# Nanobody variants against UPF0102 protein LBMAG06_06950

The target is UPF0102 protein LBMAG06_06950 from Actinomycetota, possibly a single domain of it.

Target sequence: MTAHERAVVRMARARWAEDLVASTYQRDGYEIIARNWHCREGELDIVAVLQEARVKTIVVVEVRARASNYFGSALESVTPAKQKKLRSAAKKFLAKQSINYSAVRFDVASVMGVKIEIVRDAF

Starting nanobody, numbered sequentially along the chain: QVQLVESGGGLVQAEGSLRLSCLVSGDTFGISSVGWYRQAPGKQREFVARINVLGNTKYADSVRGRFTISKDNSKKTLYLQMGSLQPEDTAVYYCRLLYRRAYWGQGTQVTVSS

Structure prediction before any mutation:
């Protein structure tokens, strides 16, 4: 397999993993309102919304490759610097939206093969 | 079916203390992020504090150093120790359990008089 072919496979797997995570949130009742949103401050992989009664929660989901086999290992790969970029990008995203919200939550999802582990409210 | 019941609210003078409790039914307490939110009249519900599934705590800047969140997994109970209370802390306090989606209690009123 050439270097180009390896890059294409990696991009397809990354897209597939993100789709799997998005589908998981949709099954749990979340609405996906953005994917791969970019700004100068950073990138948001998945932005989801959950409306329960009068509480609307915006959820930013960072999708990571699993670094080890223990729970929470993907969160360790989201450095404090990355967390700051995610918070800044989320602020810019929300400033451009015309939606009222009660809370913002940051989740980290790890995918290995078809298995998903999600640390909700990670940071 | 998850149910959350808050207690411990009431009327307290400024600089006073209160301890809120939230009893959680069901068997997901130990594998959930659990926390407190509050809502003052005419305002949006705002984050106060939470303990995530890894045991990491987080506090809103406005309550850091004055409030302490804790839990007892064997009693399925979440606590909020509130100290140095100010009139601005007056709100309905809601317990939240996050397993796959959020579940909310009906709230307990905290009123801080000057």
């Amino acid at each position: 397999m050439t270097a180009h072919e390896r890059a294409v496979v990696r991009m397809a797997r990354a897209r597939w993993a993100e789709d799997l995570v998005a589908s998981t949130y949709q099954r749990d009742g979340y609405e996906i309102i953005a994917r791969n949103w970019h700004c100068r401050e950073g990138e948001l992989d998945i932005v989801a919304v959950l409306q329960e009664a009068r509480v609307k929660t915006i959820v930013v989901v960072e999708v990571r490759a699993r670094a080890s086999n223990y729970f929470g290992s993907a969160l360790e790969s989201v450095t404090p610097a990355k967390q700051k970029k995610l918070r800044s990008a989320a602020k810019k995203f929300l400033a451009k939206q015309s939606i009222n919200y009660s809370a913002v939550r940051f989740d980290v999802a790890s995918v290995m093969g078809v298995k998903i582990e999600i640390v909700r409210d990670a940071f | 079916q998850v149910q959350l019941v808050e207690s411990g609210g009431g009327l307290v003078q400024a600089e006073g203390s209160l301890r809120l409790s939230c009893l959680v039914s069901g068997d997901t307490f130990g594998i959930s992020s659990v926390g407190w939110y509050r809502q003052a009249p005419g305002k949006q519900r705002e984050f106060v504090a939470r303990i995530n599934v890894l045991g990491n705590t987080k506090y809103a800047d406005s309550v850091r150093g004055r409030f302490t969140i804790s839990k007892d997994n064997s009693k399925k109970t979440l606590y909020l120790q509130m100290g140095s209370l100010q009139p601005e802390d007056t709100a309905v306090y809601y317990c939240r359990l996050l397993y796959r989606r959020a579940y909310w209690g009906q709230g307990t009123q905290v009123t801080v008089s000057s």

All structures and binding effects here are model predictions, and experiments might show something different.

## Variant 1

Do Ser33→Tyr and Ala102→Arg push the starting binder's affinity up or down?

Prediction: Down, sharply. Binder Ser33 in CDR1 hydrogen-bonds to target Asp121, while Ala102 in CDR3 grazes target Leu50 and Glu52. The variant cannot be placed reliably. Tyrosine may be too bulky for serine's spot, but either substitution could be responsible.

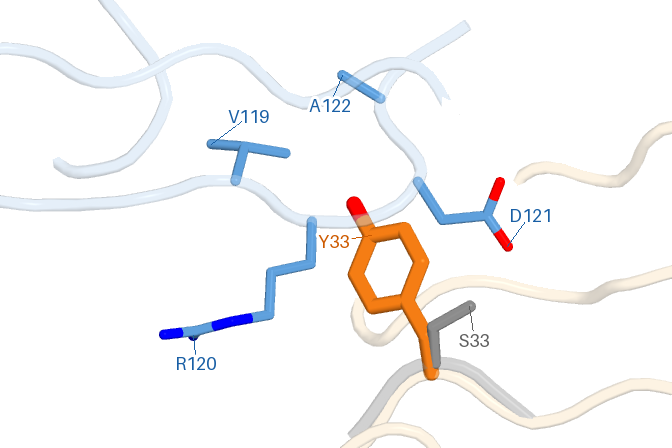
Ser33→Tyr, laid onto the earlier pose near target Arg120 and Asp121, with the old side chain gray, the new one orange and target residues blue. In every panel, a dashed line is a polar contact in that particular model; the discussion ignores those that don't recur across predictions.

## Variant 2

How do Asn52→Gly and Arg100→Glu affect binding?

Prediction: Very unfavourably. Binder Asn52 in CDR2 hydrogen-bonds to the backbone of target Asp121. CDR3's Arg100 rests against target Asp28 and Arg120, and its backbone bonds to target Tyr30. No dependable pose emerges, perhaps because glycine lacks a bonding side chain and glutamate brings negative charge toward Asp28.

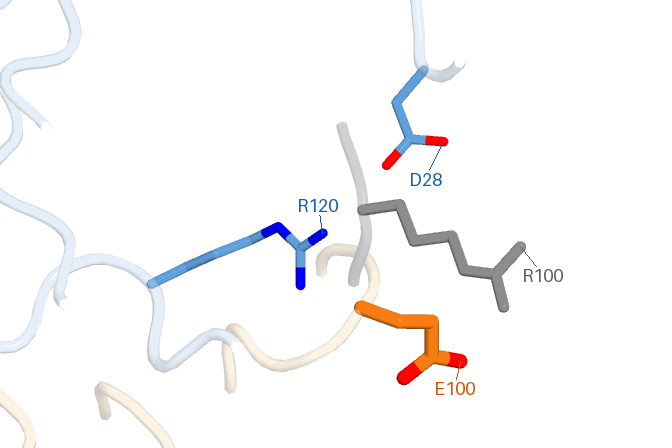
Arg100→Glu beside target Asp28 and Arg120.

## Variant 3

Is binding better after Leu54→Tyr and Tyr103→Gly?

Prediction: No, it is much worse. Binder Leu54 in CDR2 makes hydrophobic contact with target Phe71 and Val119, whereas CDR3's Tyr103 only brushes target Glu52. The variant's position is uncertain. A larger ring might fit poorly at 54, or glycine might loosen CDR3.

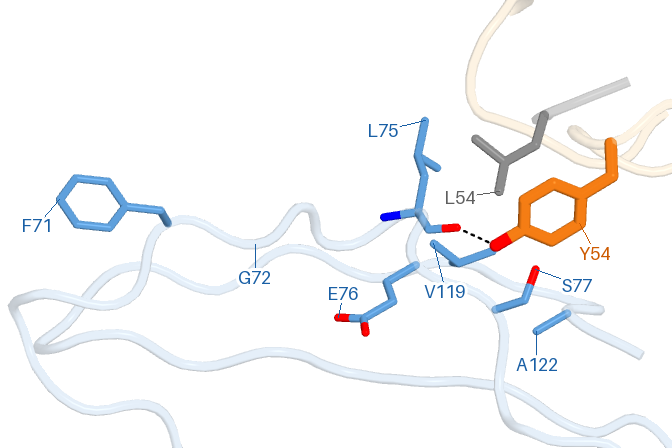
Leu54→Tyr among target residues including Phe71, Leu75 and Val119.

## Variant 4

Does the variant with Arg50→Tyr and Arg100→Ile show enhanced affinity over the current lead, still the starting design?

Prediction: No, greatly diminished. Binder Arg50 in CDR2 forms a salt bridge with target Asp121 and bonds to its backbone, and Arg100 lies against target Asp28. Removing positive charge beside both aspartates plausibly explains why no convincing complex forms in the model.

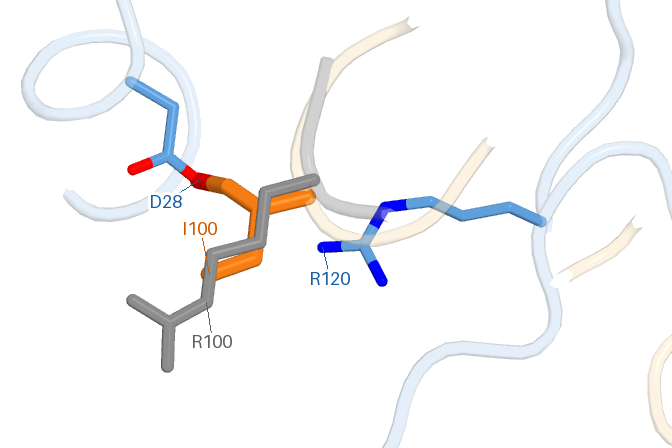
Arg100→Ile beside target Asp28 and Arg120.

## Variant 5

Would Arg96→Thr and Leu98→Ile be worth keeping for binding purposes?

Prediction: Yes, binding improves, and this becomes the current lead. In CDR3, Thr96 gives up arginine's salt bridge with target Asp121 and makes no lasting contact. Ile98 keeps leucine's packing against target Arg105 and Arg120 and also reaches Asp121. With binder Arg50 already pairing with that aspartate, Arg96 may be dispensable, though neither substitution can be credited alone.

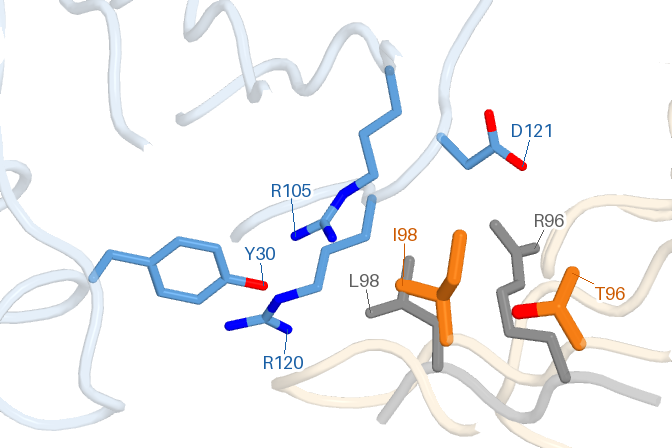
Leu98→Ile and Arg96→Thr with target Tyr30, Arg105, Arg120 and Asp121.

## Variant 6

Which way do Ile98→Leu and Arg100→Glu move affinity?

Prediction: Steeply down. Binder Leu98 still meets target Arg105 and Arg120 but leaves Asp121. Glu100 only skims the surface, losing arginine's packing against target Asp28 and the backbone bond to target Tyr30. Binder Arg101 also slips off target Leu50. Repulsion between Glu100 and Asp28 is a plausible cause.

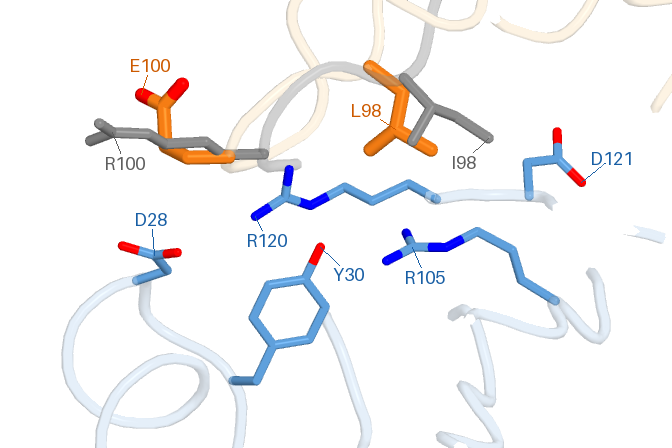
Ile98→Leu and Arg100→Glu with target Asp28, Tyr30, Arg105, Arg120 and Asp121.

## Variant 7

What is the effect of Tyr99→Glu and Ala102→Tyr on binding?

Prediction: Favourable, and the pair is carried into the current lead. Binder residue 99 keeps its backbone hydrogen bond to target Arg120. Where Ala102 made only glancing contact, Tyr102 lies against target Leu50, hydrogen-bonds to target Arg105 and bonds through its backbone to target Glu52. A ring tipped with a hydroxyl seems suited to these mixed nonpolar and charged strands, although Glu99 may contribute too.

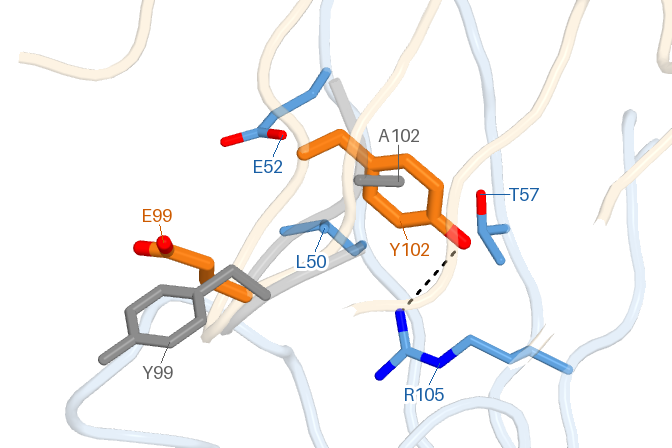
Ala102→Tyr and Tyr99→Glu with target Leu50, Glu52, Thr57 and Arg105.

## Variant 8

Do Arg50→Phe and Val53→Tyr leave binding better?

Prediction: No, worse. Binder Phe50 only brushes target Asp121, losing the salt bridge and arginine's bond to the backbone of target Phe123. In CDR2, Val53 grazed target Val119, but Tyr53 finds no regular partner. Binder Lys58 now pairs with Asp121, apparently without making up the loss.

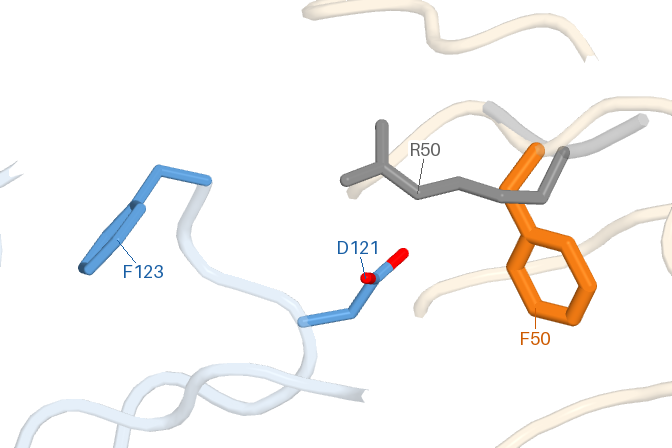
Arg50→Phe beside target Asp121 and Phe123.

## Variant 9

Is affinity enhanced over the current lead by Leu54→Arg, Lys58→Tyr and Arg101→Lys?

Prediction: No, it is much diminished. Binder Arg54 keeps leucine's contact with target Leu75 and adds a bond to its backbone. CDR2's Tyr58 replaces an unfavourable like-charge approach to target Arg87 with a hydrogen bond, and touches target Phe123.

However, CDR3's Lys101 loses arginine's salt bridge with target Glu52 and its packing against target Leu50. Binder Arg50 and Asn52 also lose bonds to the target's terminal backbone. These losses seem to outweigh the gains.

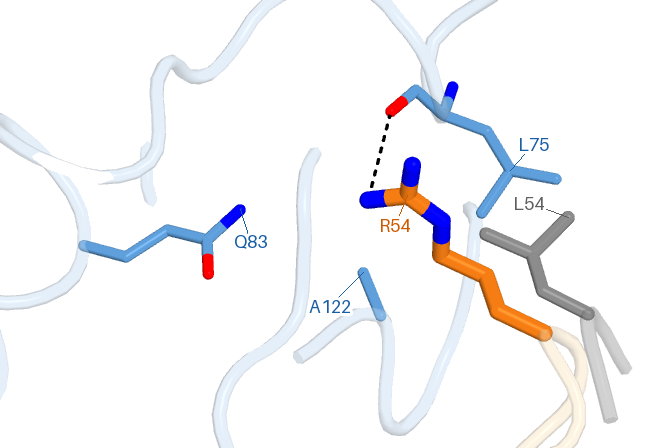
Leu54→Arg with target Leu75, Gln83 and Ala122.

## Variant 10

If Lys58→Val and Tyr102→Ala were adopted, would binding benefit?

Prediction: No, it declines heavily. Binder Val58 removes the positive charge near target Arg87 but makes no lasting contact. Ala102 retains the backbone bond to target Glu52 while losing target Leu50 and Arg105. This supports a role for tyrosine's side chain, without isolating it.

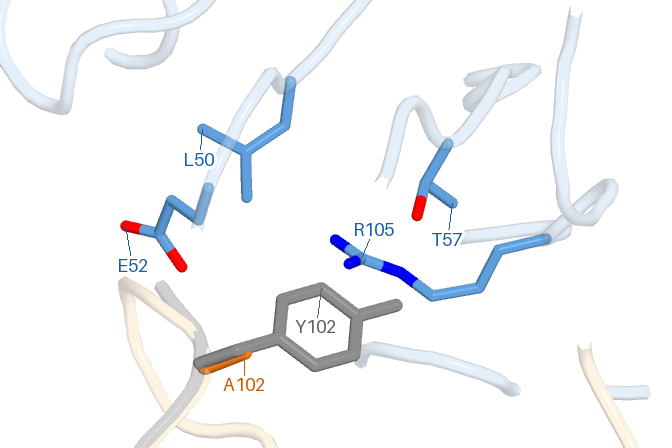
Tyr102→Ala with target Leu50, Glu52, Thr57 and Arg105.

## Variant 11

Does affinity rise or fall with Arg50→Ala and Arg100→Lys?

Prediction: It falls a long way. Binder Lys100 preserves arginine's contacts with target Asp28 and Tyr30. Ala50 hardly reaches target Asp121, forfeiting the salt bridge and the bond to target Phe123. Binder Lys58 again steps in at Asp121, yet the contacts point to the loss of Arg50 as the likelier cause.

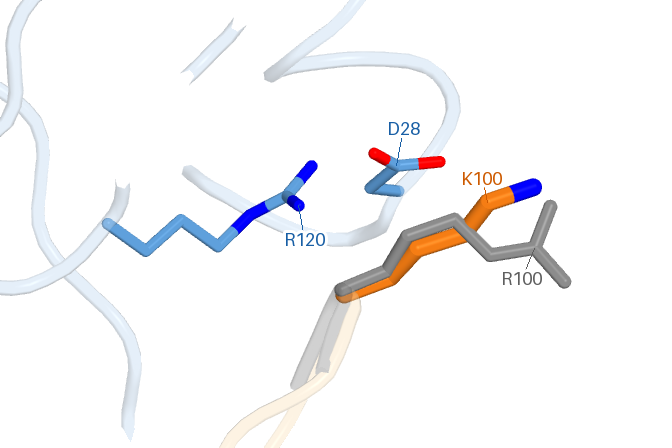
Arg100→Lys beside target Asp28 and Arg120.

## Variant 12

How would you characterise the effect of Ser33→Arg, Leu54→Phe and Tyr102→Arg?

Prediction: Strongly unfavourable. In the current lead, binder Ser33 bonds to target Asp121, Leu54 sits against target Leu75, and Tyr102 bridges target Leu50 and Arg105. The variant has no trustworthy pose. Crowding at 33 or repulsion between binder Arg102 and target Arg105 could contribute.

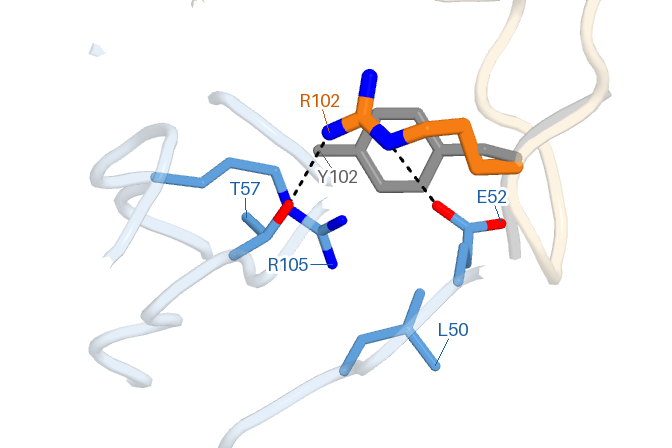
Tyr102→Arg with target Leu50, Glu52, Thr57 and Arg105.

## Variant 13

Is binding better with Lys58→Val, Arg100→Glu and Tyr102→Ala, or not?

Prediction: Not better, but far worse. This adds Glu100 to the substitutions of variant 10, and the binder can no longer be positioned with confidence. Losing the ring beside target Leu50 while putting an acid near target Asp28 probably weakens neighbouring parts of the CDR3 interface.

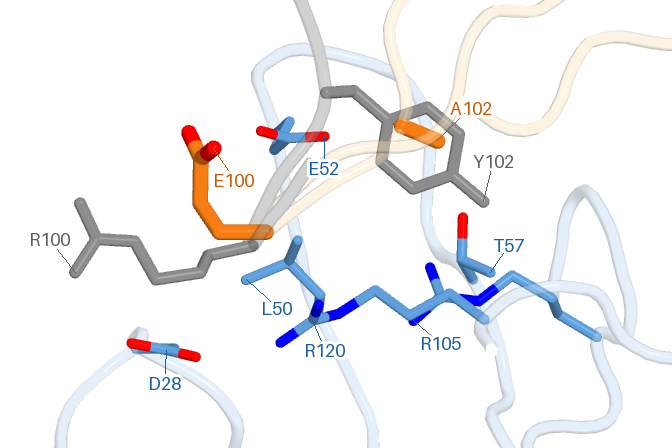
Arg100→Glu and Tyr102→Ala with target Asp28, Leu50, Glu52, Arg105 and Arg120.

## Variant 14

Does the variant with Arg50→Lys, Arg100→Tyr and Tyr102→Asp surpass the current lead in affinity?

Prediction: No, it falls far short. All three original binder residues contact the target: Arg50 at Asp121 and Phe123, Arg100 at Asp28 and Tyr30, and Tyr102 at Leu50, Glu52 and Arg105. Lysine keeps the charge at 50, but aspartate cannot supply a ring's nonpolar surface. With the pose unresolved, individual effects remain unclear.

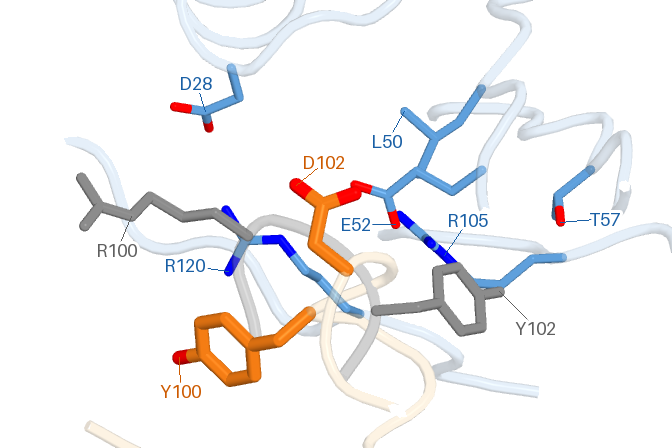
Tyr102→Asp and Arg100→Tyr, laid onto the earlier pose near target Asp28, Leu50, Glu52 and Arg105.

## Variant 15

Are Asn52→Trp and Arg101→Lys worth adopting?

Prediction: No, binding declines severely. Binder Asn52 bonds to the backbone of target Asp121 and Ala122, a role that bulky tryptophan may be unable to fill. Arg101→Lys already cost the salt bridge to target Glu52 in variant 9. Here no reliable arrangement is found to test either explanation.

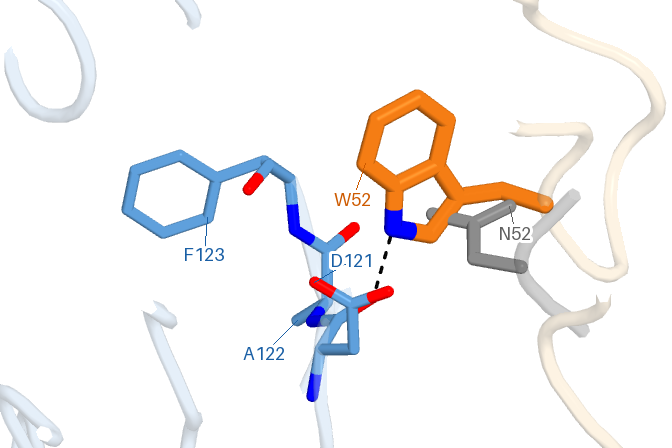
Asn52→Trp beside target Asp121, Ala122 and Phe123.

## Variant 16

Do Ser32→Gly, Ile98→Leu and Glu99→Arg send affinity up or down?

Prediction: Up, making this the current lead. Binder residue 32 in CDR1 has no persistent target contact before or after. Leu98 stays against target Arg105 but leaves Arg120, and Arg99 keeps the backbone bond to target Arg120. Binder Lys58 gains a bond to the backbone of target Val104. The substituted residues' own contacts do not explain the improvement.

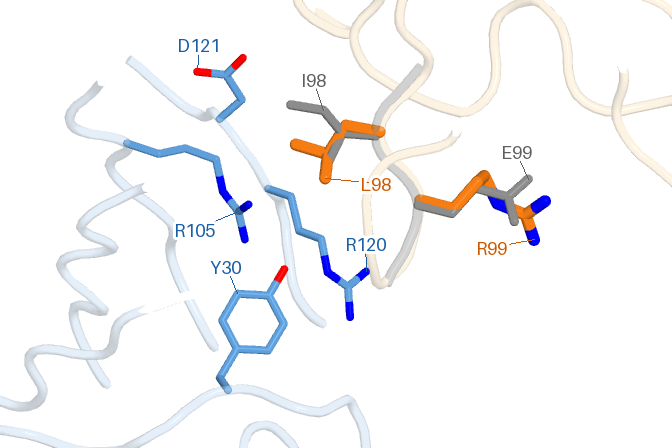
Ile98→Leu and Glu99→Arg with target Tyr30, Arg105, Arg120 and Asp121.

## Variant 17

What do Ser33→Arg and Arg99→Glu do to binding?

Prediction: It suffers greatly. Binder Arg33 trades serine's hydrogen bond and close fit for a salt bridge with target Asp121, while Glu99 keeps the backbone bond to target Arg120. Binder Asn52 loses its packing against Asp121, and Lys58 its bond to target Val104. The long Arg33 may disturb its neighbours, though reversing the charge at 99 could also matter.

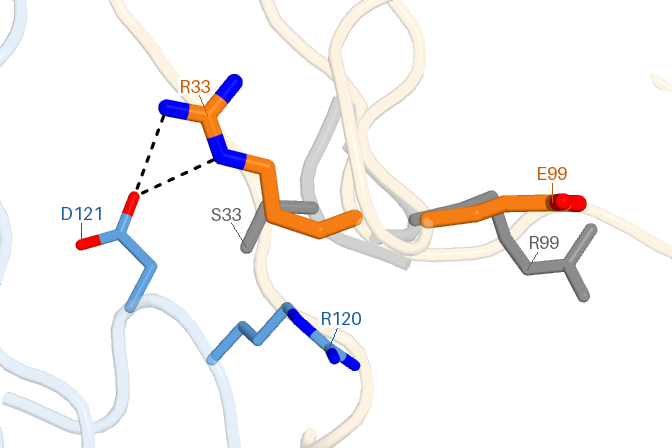
Ser33→Arg and Arg99→Glu beside target Arg120 and Asp121.

## Variant 18

Is binding better after Val53→Pro, Leu98→Phe and Tyr102→Phe?

Prediction: No, far worse. Binder residue 53 swaps a faint contact with target Val119 for one with Asp121. Phe98 spreads from target Arg105 onto Leu50 and Arg120. Phe102, lacking the hydroxyl, loses the bond to target Arg105 and shifts from Leu50 toward Glu52 and Val55.

Binder Arg99 loses its bond to target Arg120, and Arg100 its packing against target Asp28. The added nonpolar contact seems to come at the cost of CDR3's alignment.

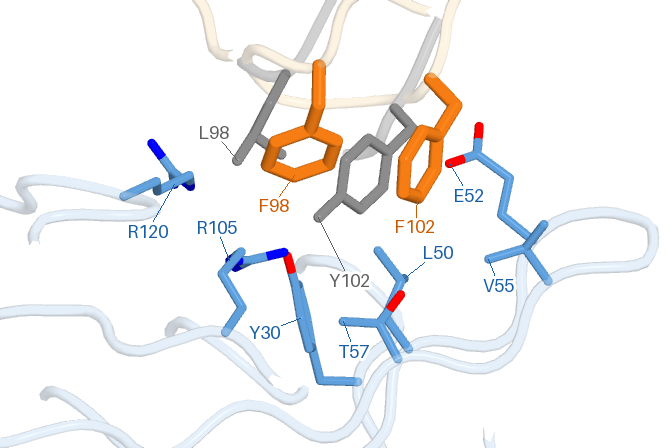
Tyr102→Phe and Leu98→Phe with target Leu50, Glu52, Val55, Arg105 and Arg120.

## Variant 19

Do Arg99→Ser and Arg100→Tyr enhance affinity over the current lead?

Prediction: No, they diminish it. The binder's backbone bonds to target Arg120 and Tyr30 survive. Tyr100 still rests against target Asp28 but leaves Arg120, and binder Arg101 loses its bond to Asp28's backbone. Less positive charge near that aspartate may be the reason.

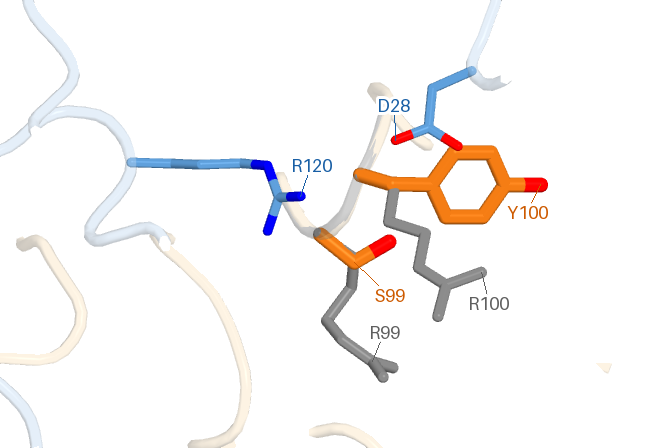
Arg100→Tyr and Arg99→Ser beside target Asp28 and Arg120.

## The best design

Variant 16 is the best overall, with a confidently modelled interface and predicted binding far better than at the start. It carries Ser32→Gly, Arg96→Thr, Tyr99→Arg and Ala102→Tyr, with position 98 back to leucine.

Final sequence: QVQLVESGGGLVQAEGSLRLSCLVSGDTFGIGSVGWYRQAPGKQREFVARINVLGNTKYADSVRGRFTISKDNSKKTLYLQMGSLQPEDTAVYYCTLLRRRYYWGQGTQVTVSS

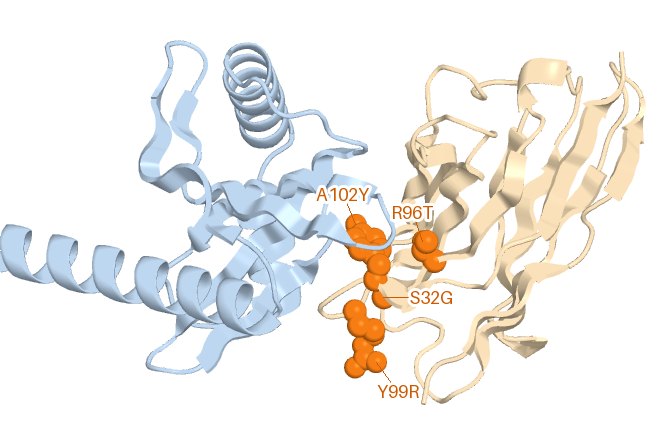
The whole final complex, with the target pale blue, the binder pale orange and side chains that differ from the start as orange spheres.

## What this target wants from a binder

Substitutions always came in groups, so these preferences are inferences.

Around the target's terminal loop, Asp121 to Phe123, the predictions favour a small hydrogen-bonding serine at binder position 33, arginine at 50 for the salt bridge, and asparagine at 52 to bond with the backbone. Nearby, binder Leu54 rests on target Leu75, and Lys58 bonds to target Val104.

In CDR3, they favour arginines at 100 and 101, facing target Asp28 and Glu52, and tyrosine at 102, offering a ring to target Leu50 and a hydroxyl to Arg105. Position 98 accepts leucine or isoleucine against target Arg105. Position 99 bonds through its backbone, so its side-chain preference is less clear. The binder's framework residues Tyr37, Arg45 and Trp104 cover target Val55.

The predictions argue against bulky residues at binder positions 33 and 52, glutamate at 100, lysine at 101, and replacing Arg50 or Tyr102. They also caution against simply adding salt bridges: predicted binding improves in a variant that loses one at 96 and drops sharply in a variant that gains one at 33.